# Fitting a nanobody to an acidic, partly greasy surface

How do you grip a surface where acidic side chains lie among hydrophobic ones? A carboxylate pulled from water needs a polar partner, while a greasy patch needs a close fit. This site, formed by helices and loops of a phage gp6-like head-tail connector protein from Burkholderiales, poses both problems.

Target sequence: MTTLQQAKDHLRVDGDDEDTLIGSMIDAATQAALDYLNLDAIPDPVPAPVEAAILLQVGDLYANREAGGDKQYFTNETYRRLLDPYREMGV

Starting nanobody: QVQLVESGGGSVQAGGSLRLSCAASGSISSFNYTGWYRQAPGKQRELVAAIFQYGVTNYADFVKGRFTISRDNAKNTVYLQMNSLKPEDTAVYYCKAYSYPFGSGSRVDHYWGQGTQVTVSS

Structure prediction before any mutation:
């Protein structure tokens, strides 16, 4: 299953009209996760919590990208708890 | 079996330009990530630029707009256009790619090229 199709299932999006937009959100969420983890590649084998964090961020981007409010790109408590066990210790 | 082959390196005077190519023996559009890295003697390998599957790009701060990464899916090639080259850009440049289907426990396939030398003279 492609990452695009998995994201579309997560978002409950049918059809292909938004594929470029959703694809770019997957890319951005993946880059953000790698930056948070201080890694240059997704861990091998792919951890379920890392997948969940990326999809969570895609959902936030899709639903709230242009909405006003306090919620930003990511960094909520759930996101951090999913990713923290996989962070490279750079101190 | 995927192979990555870098080309386009060489010697150039400061202020000059080079275009590096990373050609894949398989479909490059299936990679979630393709990146250029560089390593100077005695230094750690560092990210220069990356392009994700759907076109999002990331650049190291030291690039400062001088380099551009791009992809041509028809030719299975990723390019690094390097302008305004400086002596400190002297290094071996490596292409890296990986793919990861989502699914708990999926493997991540990693591929590295052999590198191409870039030398910038003052």
């Amino acid at each position: 299953m492609t990452t695009l199709q998995q994201a579309k299932d997560h978002l409950r999006v049918d059809g292909d009209d938004e594929d470029t937009l959703i694809g770019s959100m997957i890319d951005a969420a993946t880059q953000a996760a790698l930056d948070y983890l201080n890694l240059d590649a997704i861990p091998d084998p792919v951890p379920a919590p890392v997948e969940a964090a990326i999809l969570l961020q895609v959902g936030d981007l899709y639903a709230n990208r242009e909405a006003g409010g306090d919620k930003q790109y990511f960094t909520n408590e759930t996101y951090r708890r999913l990713l923290d066990p996989y962070r490279e210790m750079g101190v | 079996q995927v192979q990555l082959v870098e080309s386009g390196g060489g010697s150039v005077q400061a202020g000059g330009s080079l275009r590096l190519s990373c050609a894949a023996s398989g479909s490059i559009s299936s990679f979630n990530y393709t990146g250029w890295y560089r390593q100077a003697p005695g230094k750690q390998r560092e990210l220069v630029a990356a392009i994700f599957q759907y076109g999002v790009t990331n650049y190291a701060d030291f690039v400062k707009g001088r380099f551009t990464i791009s992809r041509d899916n028809a030719k299975n090639t990723v390019y690094l256009q390097m302008n305004s080259l400086k002596p400190e850009d002297t290094a071996v440049y490596y292409c890296k790619a990986y793919s990861y289907p989502f699914g708990s426990g999926s493997r991540v396939d990693h591929y590295w090229g052999q590198g191409t030398q870039v030398t910038v003279s003052s």

The complexes here are models, and every binding outcome is a prediction drawn from them, never a measurement. Numbering runs sequentially along each chain, without an antibody scheme. Each candidate edits the reference, the best binder so far.

## 1. Val108 to Phe

Is changing Val108 to Phe, in the binder's CDR3 loop, worth it?

Result: Probably not; binding is predicted to fall sharply. Val108 packs against target Asp44 and hydrogen-bonds to it through the backbone. With Phe, the model finds no reliable arrangement, perhaps because the ring crowds that close approach.

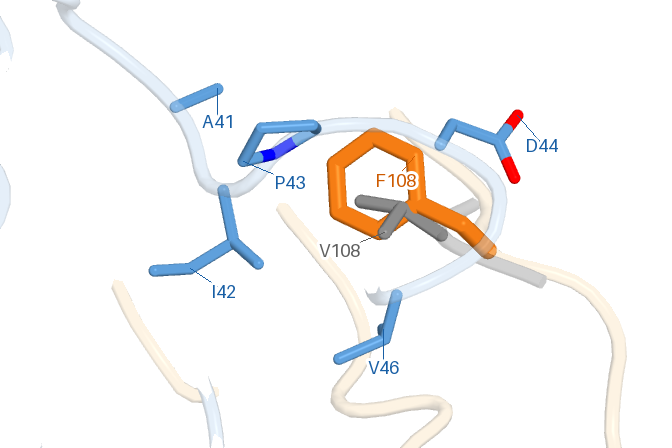
Val108 to Phe, overlaid on the reference pose near target Ile42 and Asp44, with the old side chain gray, the new one orange and target residues blue. Throughout, dashed lines are the polar contacts of just the one model drawn; only those that persist from model to model count as bonds in the text.

## 2. Tyr33 to His

True or false: Tyr33 to His, in CDR1, would boost affinity.

Result: False; predicted affinity drops steeply. Tyr33 only grazes target Asp40, yet the His version has no dependable docked position. So slight a contact does not explain the loss.

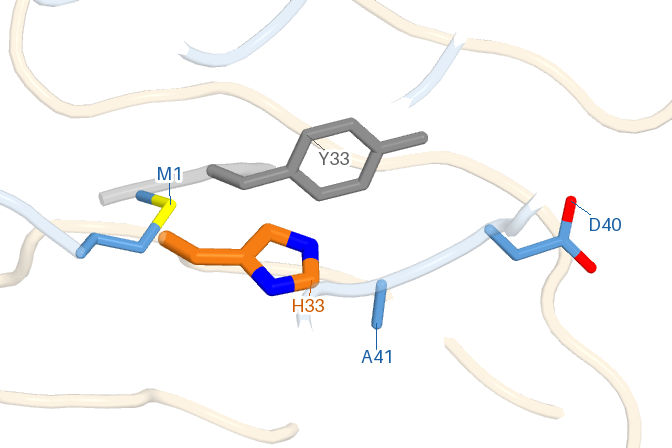
Tyr33 to His, with target Met1, Asp40 and Ala41.

## 3. Phe52 to Arg and Tyr98 to Phe

Can Phe52 to Arg in CDR2, with Tyr98 to Phe in CDR3, be regarded as beneficial?

Result: No, the pair is predicted to be very detrimental. Phe52 lies against target Asp27, Thr30, Gln31 and Leu34, while Tyr98 rests on target Ala41. The edited binder cannot be placed with confidence. Arg may be a poor substitute for a ring covering a helix face, but Tyr98's lost hydroxyl could also matter.

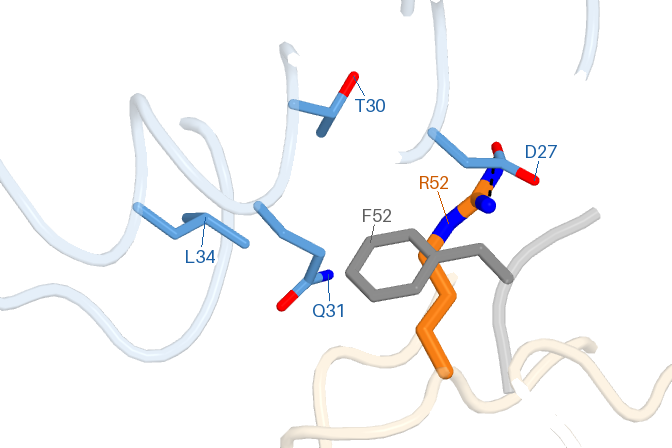
Phe52 to Arg, with target Asp27, Thr30, Gln31 and Leu34.

## 4. Ser106 to Thr

Does binding get worse or better with Ser106 to Thr in CDR3?

Result: Most likely neither, by prediction. Both residues form a backbone-to-backbone hydrogen bond with target Val46, which the added methyl group apparently leaves undisturbed.

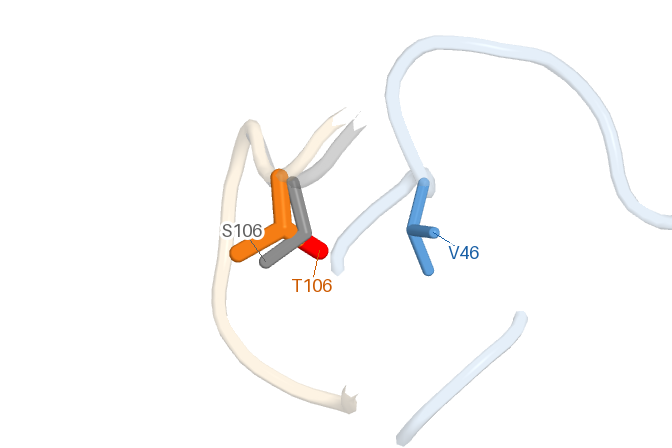
Ser106 to Thr, with target Val46.

## 5. Asn58 to Lys

After Asn58 to Lys in CDR2, does binding go down?

Result: No, it is predicted to rise. Asn58 packs on target Gln31 and hydrogen-bonds to it. Lys gives up that bond, keeps the packing and reaches target Asp35 for a salt bridge. Its length and positive charge seem well suited to this acidic helix. The reference now includes Lys58.

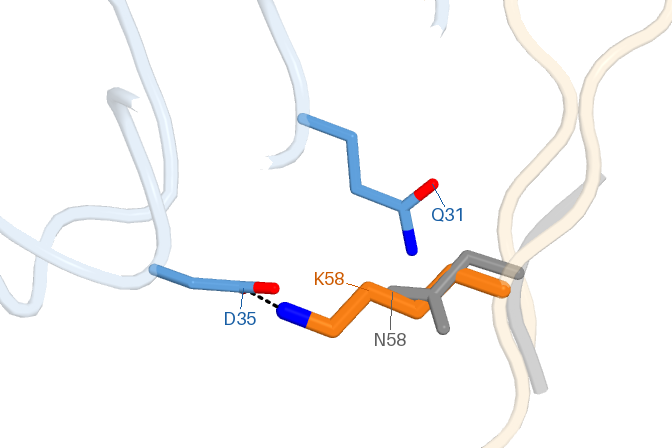
Asn58 to Lys, with target Gln31 and Asp35.

## 6. Gln53 to Ala and Ser106 to Pro

Is it worth combining Gln53 to Ala in CDR2 with Ser106 to Pro in CDR3?

Result: Probably not; a large loss of binding is predicted. Gln53 just brushes target Asp27, while Ser106 pairs its backbone with target Val46. No trustworthy complex emerges after the edits. Proline restricts the backbone and lacks an amide hydrogen, making it a plausible cause, though neither edit is tested alone.

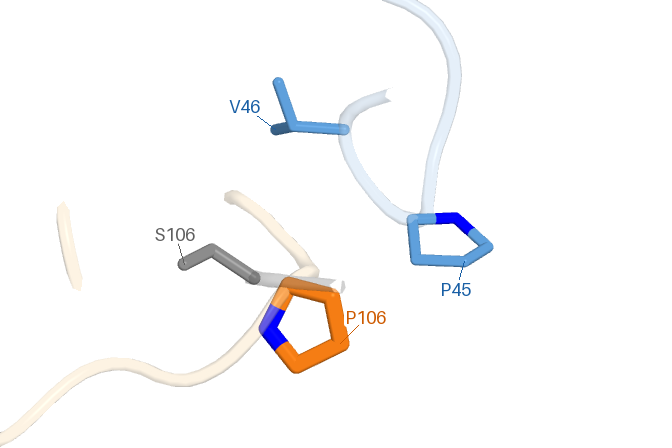
Ser106 to Pro, overlaid on the reference pose, with target Pro45 and Val46.

## 7. Ser106 to Gly

True or false: Ser106 to Gly would strengthen binding.

Result: False; predicted affinity goes down. The backbone bond to target Val46 survives, and CDR2 gains contacts with target Ile26 and Asp27. However, binder Phe102 leaves target Thr3, and binder Arg107 loses its salt bridge to target Asp44. Since Thr is tolerated here, glycine's extra flexibility may be what unsettles the loop.

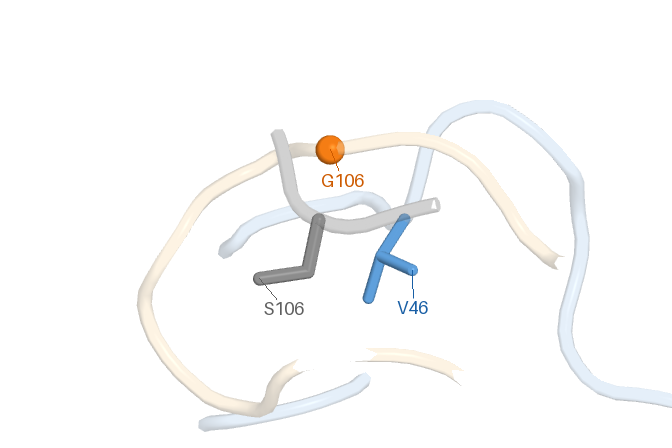
Ser106 to Gly, with target Val46.

## 8. Pro101 to Arg

Is Pro101 to Arg, in CDR3, beneficial for engaging the target?

Result: Yes, the predicted benefit is large. Pro101 hardly meets target Val46, whereas Arg packs on target Met1. Binder Tyr100 now reaches target Thr3, and binder Phe102 adds packing on target Val46 and a backbone-to-backbone hydrogen bond with target Met1. Arg forms no salt bridge, so the gain may come from its long side chain and from releasing proline's constraint on the loop. Arg101 joins Lys58 in the reference.

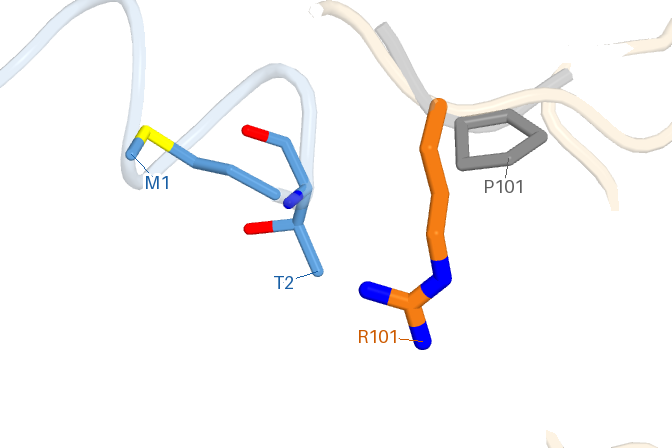
Pro101 to Arg, with target Met1 and Thr2.

## 9. Phe102 to Val and Gly103 to Asn

Is binding worse or better with Phe102 to Val and Gly103 to Asn, both in CDR3?

Result: Much worse, most likely, according to the model. Phe102 nestles among target Thr3, Gln6, Val46, Glu51, Ile54 and Leu55, and Gly103's backbone hydrogen-bonds to target Glu51. Neither replacement keeps a steady contact, and new packing elsewhere does not compensate. Val may be too small, or Asn may distort the loop; their effects cannot be separated.

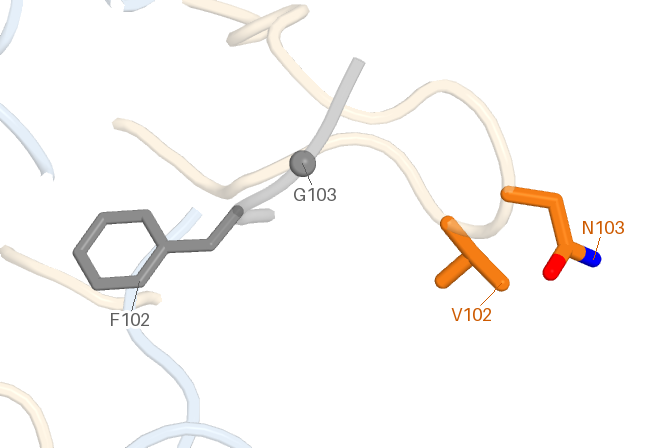
Phe102 to Val and Gly103 to Asn, with the reference overlaid on the new pose and no target residue near enough to draw.

## 10. Tyr98 to Ile

Does Tyr98 to Ile, in CDR3, lower binding?

Result: Yes, a decline is predicted. Ile still packs on target Ala41, but binder Phe102 loses touch with target Val46. Tyrosine may help position the loop in a way that a smaller, branched side chain cannot.

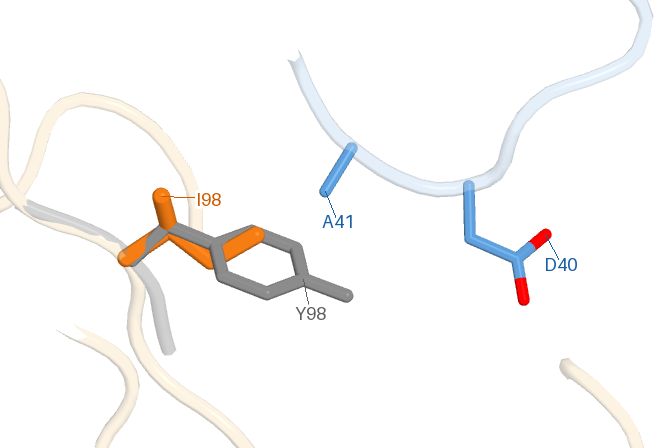
Tyr98 to Ile, with target Asp40 and Ala41.

## 11. Asp109 to Tyr

Would Asp109 to Tyr, in CDR3, be worthwhile?

Result: Not for binding; essentially no change is expected. Neither residue holds a contact with the target, although binder Arg107 gains packing on target Asp44. Removing this negative charge is apparently not enough by itself, and the reference keeps Asp109.

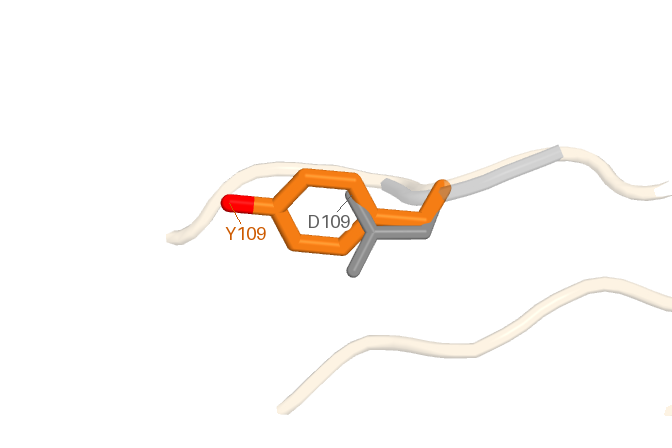
Asp109 to Tyr, with no target residue near enough to draw.

## 12. Phe102 to Trp

True or false: Phe102 to Trp would raise affinity.

Result: False; computed affinity falls. Trp keeps the backbone bond to target Met1 and most of Phe's packing, but misses target Val46. Binder Tyr37 gains packing on target Asp40 without making up the difference. The larger ring probably fits this pocket less well.

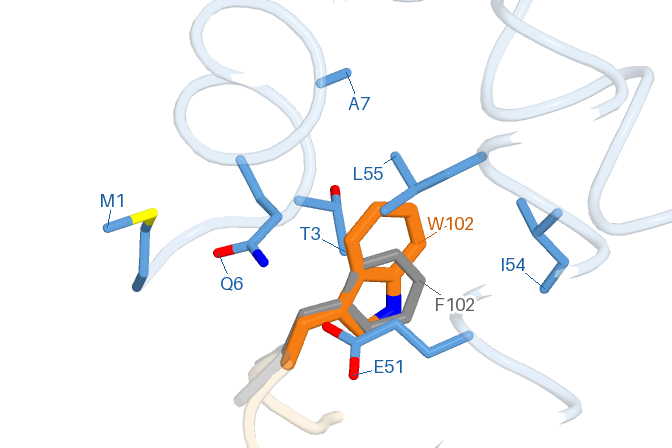
Phe102 to Trp, with target Met1, Thr3, Gln6, Glu51, Ile54 and Leu55.

## 13. Val56 to Thr and Gly105 to Lys

Can Val56 to Thr in CDR2, with Gly105 to Lys in CDR3, be counted as beneficial?

Result: No, the predicted harm is large. Thr keeps Val's contacts with target Asp27 and adds a hydrogen bond to it, while position 105 remains barely in contact. Binder Gln53 and Tyr54 gain hydrogen bonds near the target's N-terminus. Yet binder Tyr100 loses target Thr3, and binder Phe102 loses target Met1 and Val46, undoing gains that came with Arg101. Whichever edit is responsible, extra hydrogen bonds do not appear to repay a disturbed CDR3.

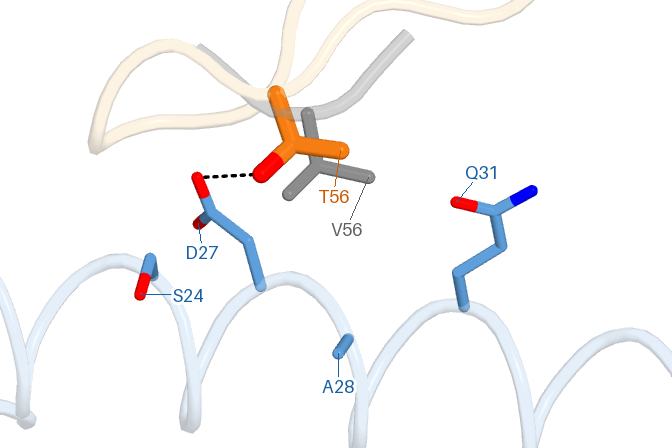
Val56 to Thr, with target Ser24, Asp27, Ala28 and Gln31.

## 14. Tyr33 to Lys and Thr34 to Val

Does binding get worse or better with Tyr33 to Lys and Thr34 to Val, around CDR1?

Result: Most likely neither, the model suggests. Where Tyr33 only skims target Asp40, Lys forms a salt bridge and hydrogen-bonds to its backbone. Position 34 makes no lasting contact either way. Other contacts appear, but binder Phe52 loses target Leu34, binder Val56 loses its backbone bond to target Asp27, and binder Tyr100 loses target Thr3. Gains and losses may cancel, and neither edit is kept.

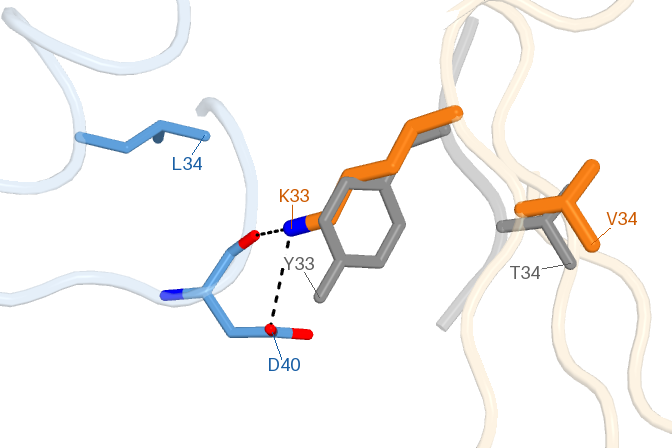
Tyr33 to Lys and Thr34 to Val, with target Leu34 and Asp40.

## 15. Tyr33 to Lys and Asp109 to Tyr

After Tyr33 to Lys in CDR1 and Asp109 to Tyr in CDR3, does binding go down?

Result: No, it is predicted to go up instead. Lys33 again engages both the side chain and backbone of target Asp40. Binder Tyr37 packs on that aspartate, binder Tyr98 hydrogen-bonds to it, and binder Gln53 adds a backbone bond to target Asp27. Tyr109 stays out of contact. Since Tyr109 alone is neutral, Lys33 likely supplies the gain, though it may need its partner. Both enter the reference.

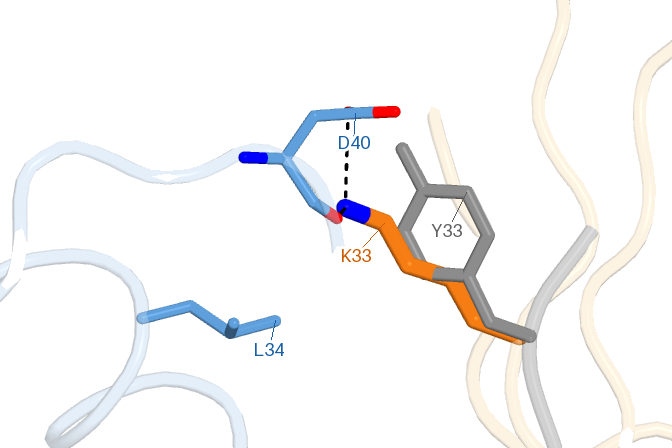
Tyr33 to Lys, with target Leu34 and Asp40.

## 16. Tyr100 to Thr and Arg107 to Leu

Are Tyr100 to Thr and Arg107 to Leu, both in CDR3, worth making?

Result: Probably not; predicted binding falls steeply. Tyr100 covers target Thr3, Ile42 and Val46, while Arg107 packs on target Asp44 and forms a salt bridge with it. The edited binder has no convincing placement. Losing the broad ring, the charge or both could account for this.

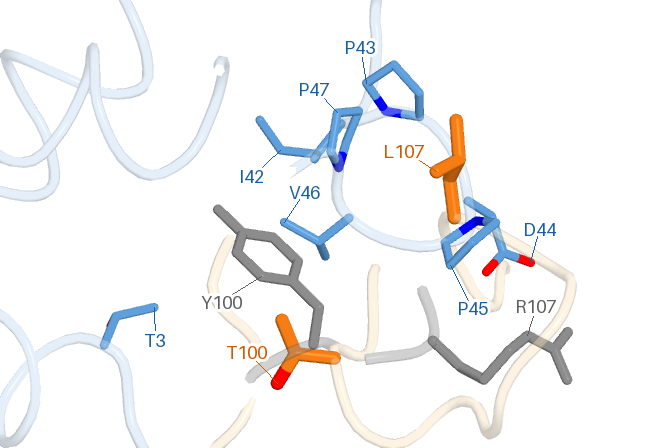
Tyr100 to Thr and Arg107 to Leu, overlaid on the reference pose, with target Thr3 and Ile42 through Pro47.

## What this target asks of a binder

The best design is candidate 15, carrying Lys33, Lys58, Arg101 and Tyr109. Its interface is modelled with confidence, and its predicted binding is far better than the starting nanobody's.

Final nanobody: QVQLVESGGGSVQAGGSLRLSCAASGSISSFNKTGWYRQAPGKQRELVAAIFQYGVTKYADFVKGRFTISRDNAKNTVYLQMNSLKPEDTAVYYCKAYSYRFGSGSRVYHYWGQGTQVTVSS

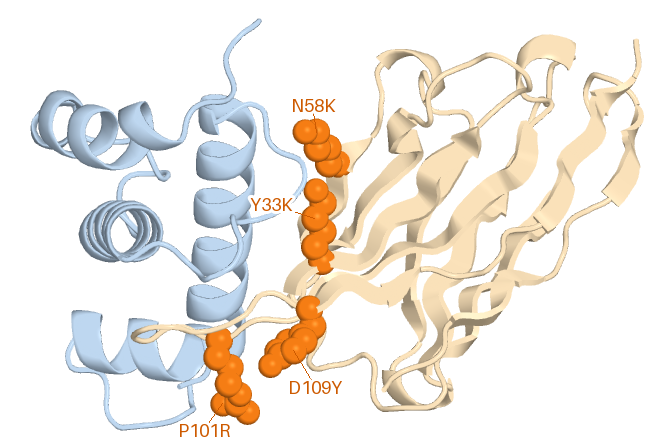
The whole final complex, with the target pale blue, the binder pale orange and side chains that differ from the start as orange spheres.

The predictions favor long, positive side chains that reach the target's aspartates: binder Lys33 to Asp40, Lys58 to Asp35 and Arg107 to Asp44. Target Asp27 is instead held by the backbone of binder residues 53 to 56.

They also favor well-fitted rings. Binder Phe102 occupies the pocket by target Val46, Ile54 and Leu55, Phe52 covers the helix around target Leu34, and Tyr98 and Tyr100 lie along the loop bearing target Ala41 and Ile42. CDR3 fares best with Arg101 against the target's N-terminus, Ser or Thr at 106 and compact Val108.

The predictions argue against His33, Ile98, Trp102, Gly106 and Phe108 in the binder and, less certainly because the edits come in pairs, against proline at 106 or replacing Gly103 and Gly105. Above all, avoid buying a new polar contact at the cost of CDR3's fit.